Sequence changes in a minibinder against a thioredoxin

The target was thioredoxin from Agaricomycetidae: MVEKIESMEQFQKLINGDVPVVIDCYADWCGPCRTIAPIFAKLSDEFTQVKFYKLNIDEQQDISNKLQIRSIPAFFIFRKGNKIEELVGANPSALRVRIHRSLAGCPS

The starting minibinder, 67 residues long: DPDEFDYDAFAEFLRKKVKFSDRKVERIMKKVKKNSKVRFRMRIFYNNIESADSSKYRPLLEKLAED

In silico complex, binder last:
């Protein structure tokens, strides 16, 4: 299940958690963002140990600036306040590899 | 500098492709030059313009052109 980031407070709480969080940064005008969205949703069903969120860069301009996003779609994986993975572009296999890799650093 | 925003190219895009009046272009460019958040957002948009859906971005640009 993919949930939406709706505030800076929510964003800060999510990125500081013990569980990896994957953030799909998009905009409504972005064609490739819309193409990869259903794939991101399928990955959320496959990787139940990871939190999946989406961020609309037009609605969350302060967060987008903090992430220093220059192109979209952009994917960020955070854990314990650290950015552990980043991917720019609609590349499903690269995205899957990074999500899988984010679990390698998790105890349990 | 890959992070540098090409103001002249963006202004020409607004004039030629979006077909905004000089007044709308001036209002947008003033905001882009003065407000780093607006500039950052427009850089993302312009970097992705080749795959952008005009029916979705035109309303956003119209709102940016308002006082």

All structures and outcomes below were computed, and none was measured in an experiment.

Trial 1 was Lys16→Glu in the binder's first helix. If tested, it should come out about level with the starting design. Neither side chain made steady contact with the target, which probably explains why reversing the charge mattered so little. The starting design remained the incumbent.

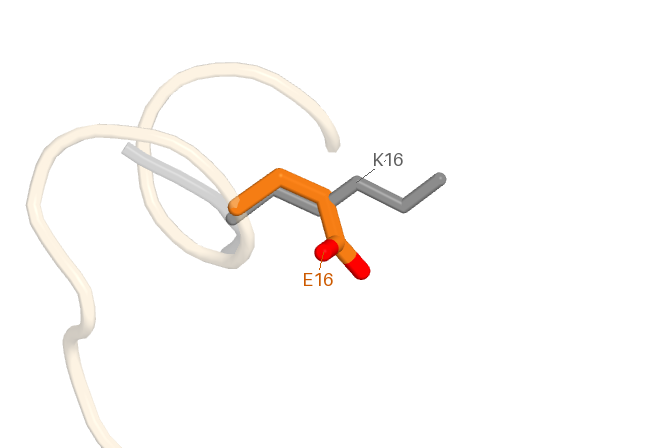
Lys16→Glu, with the old side chain gray and the new one orange; target residues, blue in close-ups, are too distant to appear here. Here and below, any dashes link polar atoms that lie close in one sampled model; the text counts only contacts that most of the models share.

In trial 2, Phe45→Tyr/Leu60→His gave a large predicted affinity loss. Phe45 in helix 3 had rested against the target's Trp29, while Leu60 in helix 4 only grazed target Trp29 and Asp58. The variant could not be placed reliably on the target. Added polarity beside the tryptophan may have been costly, but neither change was isolated.

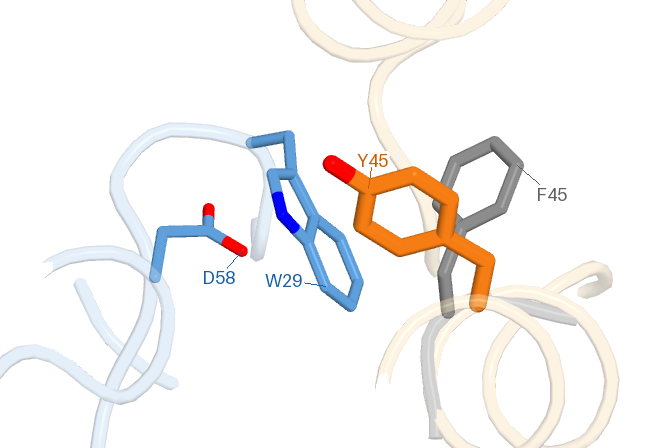
Phe45→Tyr with target Trp29 and Asp58.

Here's what Phe13→Ile did in trial 3: it raised predicted affinity greatly. Position 13 in helix 1 had no steady target contact before or after, although the binder's Asn48 gained packing against target Ile72. The smaller, branched side chain may have let the helices settle differently, but the contacts alone did not explain so large a gain. This design became the incumbent.

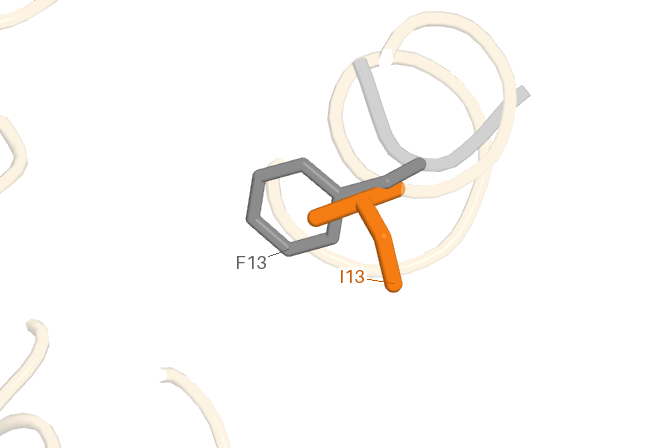
Phe13→Ile, with no target residue near enough to draw.

The binder bearing Phe45→Met/Ser54→Ala, in trial 4, was predicted to engage the target far less tightly than the incumbent. No dependable binding arrangement emerged. Ser54 in helix 4 had made no lasting contact, so losing the aromatic ring against target Trp29 seemed the likelier cause, though the serine could have mattered to the fold.

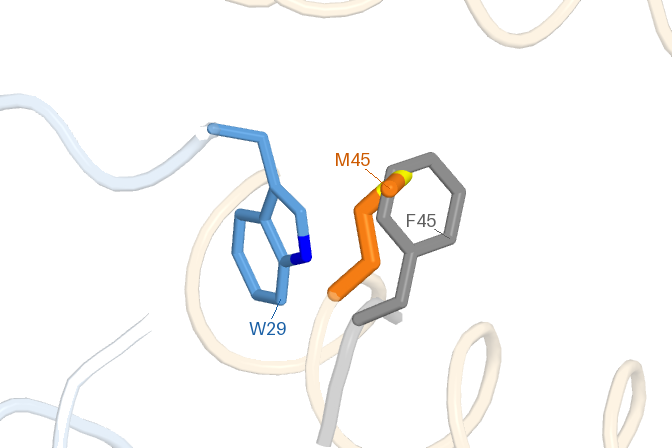
Phe45→Met with target Trp29.

Trial 5 made Lys37→Asn/Phe40→Met in helix 3, which should come out ahead of the incumbent if tested. Lys37 had formed a salt bridge with target Asp62. Asn37 instead hydrogen-bonded to the target's Asp62 and Asn65 and lay against its Gln61. Phe40 had touched target Asn65, whereas Met40 also reached Gln61 and Ser64. An amide that both donates and accepts hydrogen bonds, beside a flexible methionine, plausibly suited this polar target helix, though the credit could not be divided.

Elsewhere, the binder's Ser36 gained a hydrogen bond to target Asn65, its Ile44 met target Trp29, and its Asp3 lost a salt bridge to target Arg70. Both changes were carried forward alongside Ile13.

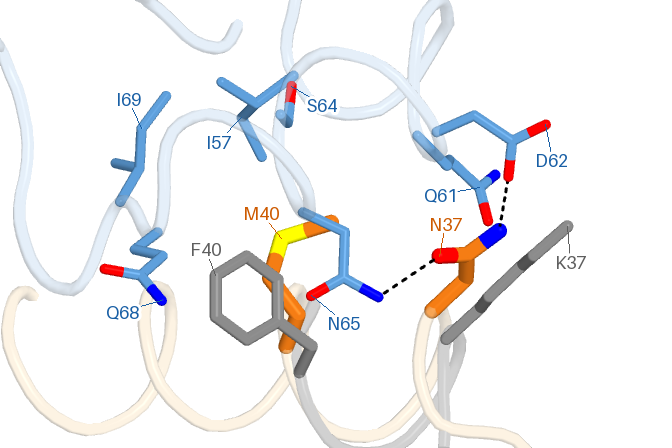
Lys37→Asn/Phe40→Met with target residues including Gln61, Asp62, Ser64 and Asn65.

In trial 6, Ile44→Trp/Lys56→Ile led to a steep loss of predicted affinity. Ile44 in helix 3 had nestled among the target's Trp29, Ile57, Ile69, Arg70 and Ile72, and Lys56 in helix 4 had lain against target Asp28 and Trp29. The variant's placement was uncertain. Tryptophan may have fitted that largely hydrophobic site poorly, and removing the lysine may have added to the cost.

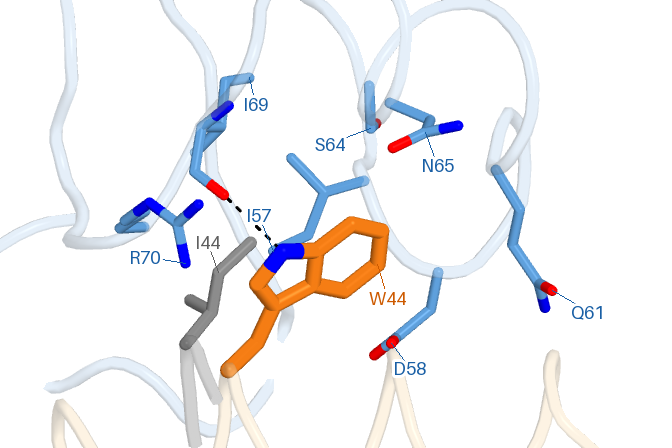
Ile44→Trp with target residues including Ile57, Ile69 and Arg70.

Here's what Ile44→Leu/Asn48→Trp did in trial 7: it sharply lowered predicted affinity, leaving no trustworthy complex. Asn48 in helix 3 had hydrogen-bonded to target Ser71 and the backbone of Ile72, while touching Trp29 and Ile72. A bulky indole was unlikely to reproduce that geometry. Leucine kept position 44 hydrophobic but moved the branch point, with an effect that could not be separated.

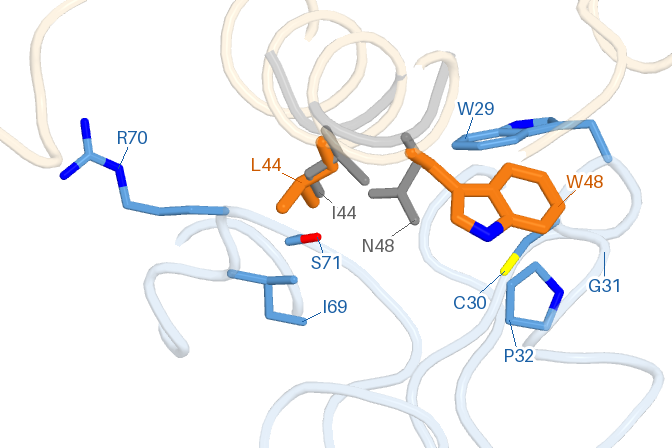
Ile44→Leu/Asn48→Trp laid onto the earlier design's pose, with target residues including Trp29, Ile69, Arg70 and Ser71.

In trial 8, the binder bearing Met40→Lys/Arg41→Met was modelled as binding far less tightly than the incumbent. Lys40 kept contact with target Asn65 but gave up Gln61 and Ser64. Its helix 3 neighbor Met41 still touched target Asp58 and Gln61 but, being uncharged, lost the arginine's salt bridge to Asp58. The binder's Ser36 also let go of target Asn65, and its Asn37 of target Gln61. The Asp3 salt bridge to target Arg70 returned, apparently without making up for these losses.

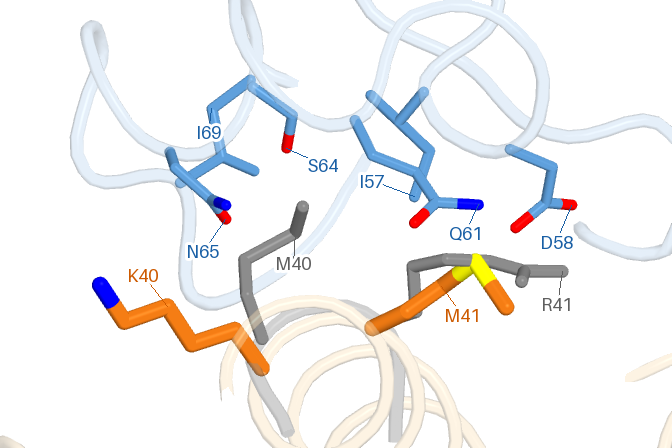
Met40→Lys/Arg41→Met with target residues including Asp58, Gln61, Ser64 and Asn65.

Trial 9 was Met40→Tyr/Phe45→Gly, which should finish far behind the incumbent if tested. It found no convincing position on the target. Glycine removed the ring that had met target Trp29 and may have loosened helix 3, while tyrosine put a rigid ring where methionine had followed the target's surface. Earlier designs had accommodated phenylalanine at position 40, so the glycine was the stronger suspect.

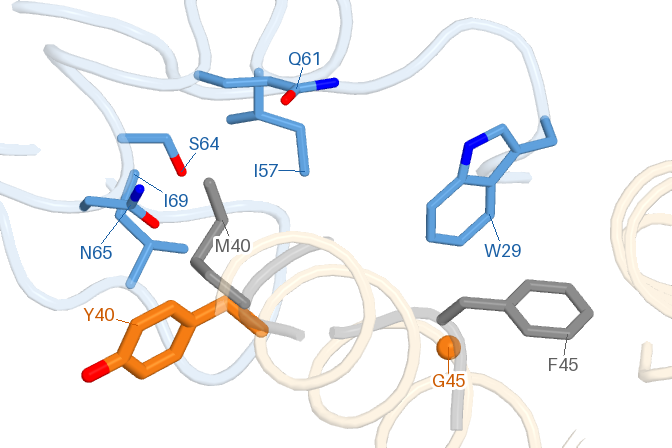
Met40→Tyr/Phe45→Gly with target residues including Trp29, Gln61, Ser64 and Asn65.

In trial 10, Asn48→Lys/Ala52→Tyr produced a large predicted affinity loss, and the new contacts could not be read reliably. Lysine lacked the short amide that had bonded to target Ser71 and Ile72. Ala52, in the loop between helices 3 and 4, had sat directly against target Trp29, where a tyrosine may have been crowded. Either change could have been responsible.

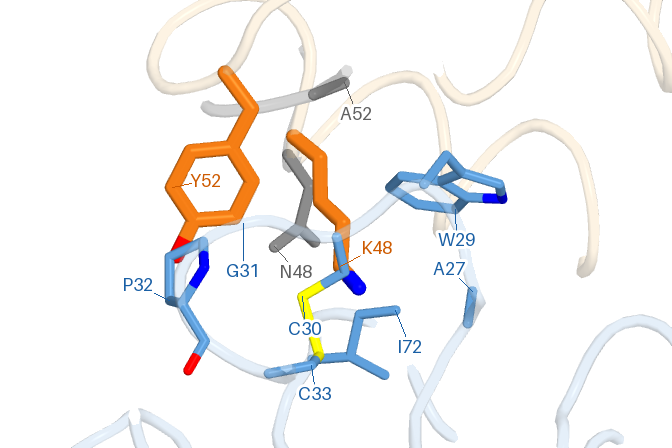
Asn48→Lys/Ala52→Tyr laid onto the earlier design's pose, with target residues including Trp29, Gly31, Pro32 and Ile72.

Here's what Asp1→Leu/Tyr57→Glu did in trial 11: it lowered computed affinity by a wide margin. Position 1 had no steady target contact in either form. Tyr57 in helix 4 had leaned on target Trp29, which Glu57 only brushed. The binder's Ser36 also lost its hydrogen bond to target Asn65, and its Met40 came away from target Gln61 and Ser64. Trading a ring for a carboxylate may therefore have shifted the whole binder.

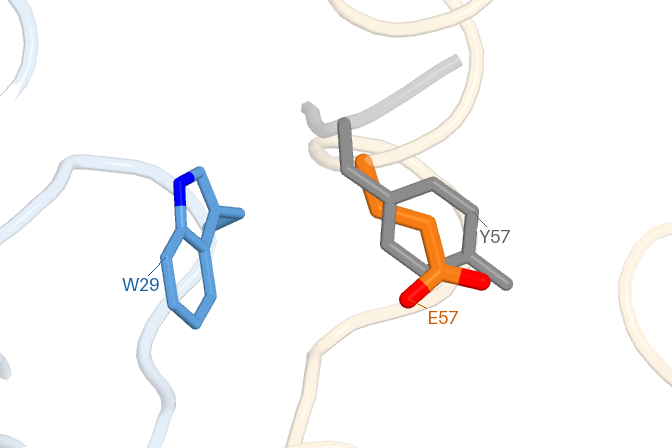
Tyr57→Glu with target Trp29.

The binder bearing Asn47→Ala/Ala52→Gly, in trial 12, was expected to hold the target far less tightly than the incumbent. Its binding arrangement was unresolved. Asn47 in helix 3 had hydrogen-bonded to the backbone of target Arg70, which an alanine side chain cannot do. Glycine removed the methyl group beside target Trp29 and probably made the loop more mobile. Both losses may have counted.

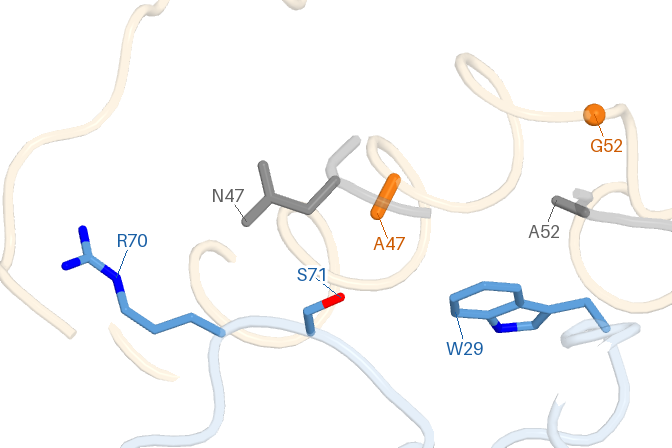
Asn47→Ala/Ala52→Gly laid onto the earlier design's pose, with target Trp29, Arg70 and Ser71.

Trial 13 was Glu4→Asp in the binder's N-terminal loop. In a test, it should come out roughly even with the incumbent. Both acids only skimmed target Arg70, so shortening the side chain while keeping its charge seemingly altered little. The change was not kept.

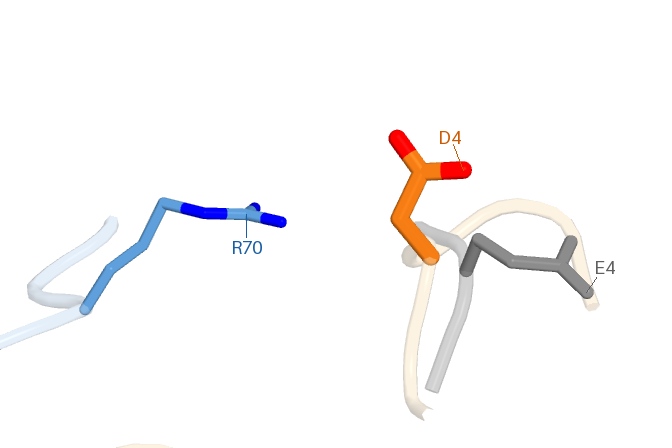
Glu4→Asp with target Arg70.

In trial 14, Asp1→Gly/Leu60→Ala gave a predicted affinity loss. Position 1 again made no lasting contact, and Ala60 lost the leucine's light touch on target Trp29 and Asp58. The Ser36 hydrogen bond to target Asn65 disappeared, while the Asp3 salt bridge to target Arg70 returned. Leu60 may have braced the binding face, although the terminal change could not be excluded.

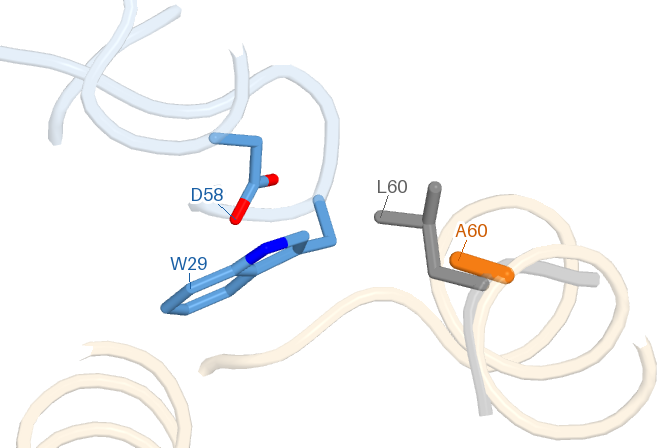
Leu60→Ala with target Trp29 and Asp58.

Here's what Lys56→His did in trial 15: it lowered predicted affinity. Histidine kept the contacts with target Asp28 and Trp29, and the close approach of a positive charge to target Arg34 was gone, so the contacts did not explain the loss. Perhaps lysine's long chain fitted the indole better, or its charge suited the nearby aspartate.

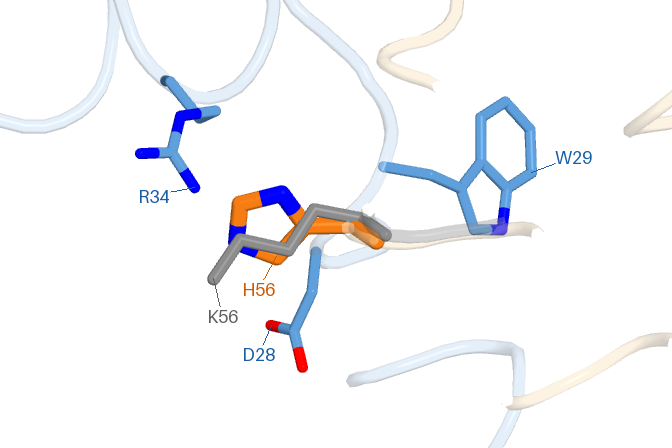
Lys56→His with target Asp28, Trp29 and Arg34.

In trial 16, the binder bearing Asp1→Tyr/Tyr57→Asp was predicted to engage far less tightly than the incumbent, and it could not be seated with any certainty. As in trial 11, an acid replaced the ring against target Trp29. That seemed the likelier cause, but position 1 changed both times too.

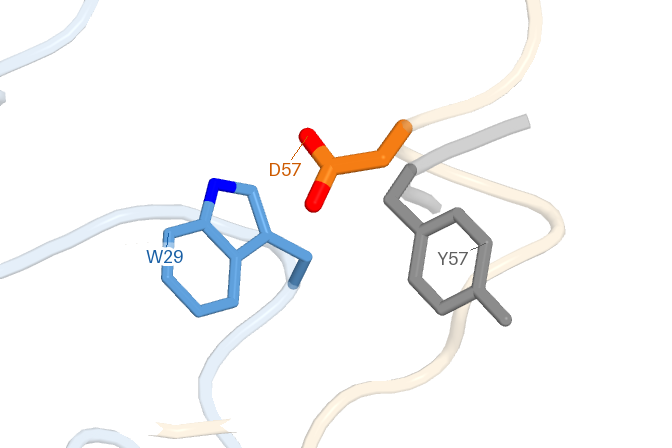
Tyr57→Asp with target Trp29.

The best design overall was the one from trial 5, carrying Phe13→Ile/Lys37→Asn/Phe40→Met. It had a confidently modelled interface and was predicted to bind far better than the start.

Its sequence: DPDEFDYDAFAEILRKKVKFSDRKVERIMKKVKKNSNVRMRMRIFYNNIESADSSKYRPLLEKLAED

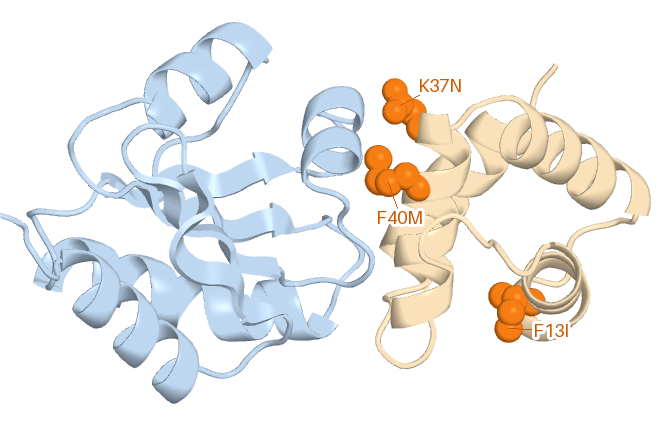
The whole final complex, with the target pale blue, the binder pale orange and the side chains that differ from the start as orange spheres.

The predictions favored a binder that surrounded the target's Trp29, with aromatic rings at binder positions 45 and 57, a small alanine at 52 and lysine at 56. Next to these, they favored a compact, branched Ile44 in the hydrophobic patch, and short amides at 47 and 48 to bond with the backbone of target Arg70 and Ile72. Most of these preferences were inferred from paired changes. The binder's Ser51 and Asp53, never varied, made backbone hydrogen bonds to target Gly31 and Trp29, and Asp53 also paired with target Arg34.

Along the target's polar stretch from Asp58 to Asn65, the favored binder combination was hydrogen-bonding Ser36 and Asn37, flexible Met40 and positively charged Arg41. Away from the interface, isoleucine was strongly preferred to phenylalanine at 13. The predictions disfavored designs that replaced Phe45, put an acid at 57, added bulk at 44, 48 or 52, trimmed the side chains at 47, 52 or 60, or removed the charge at 41.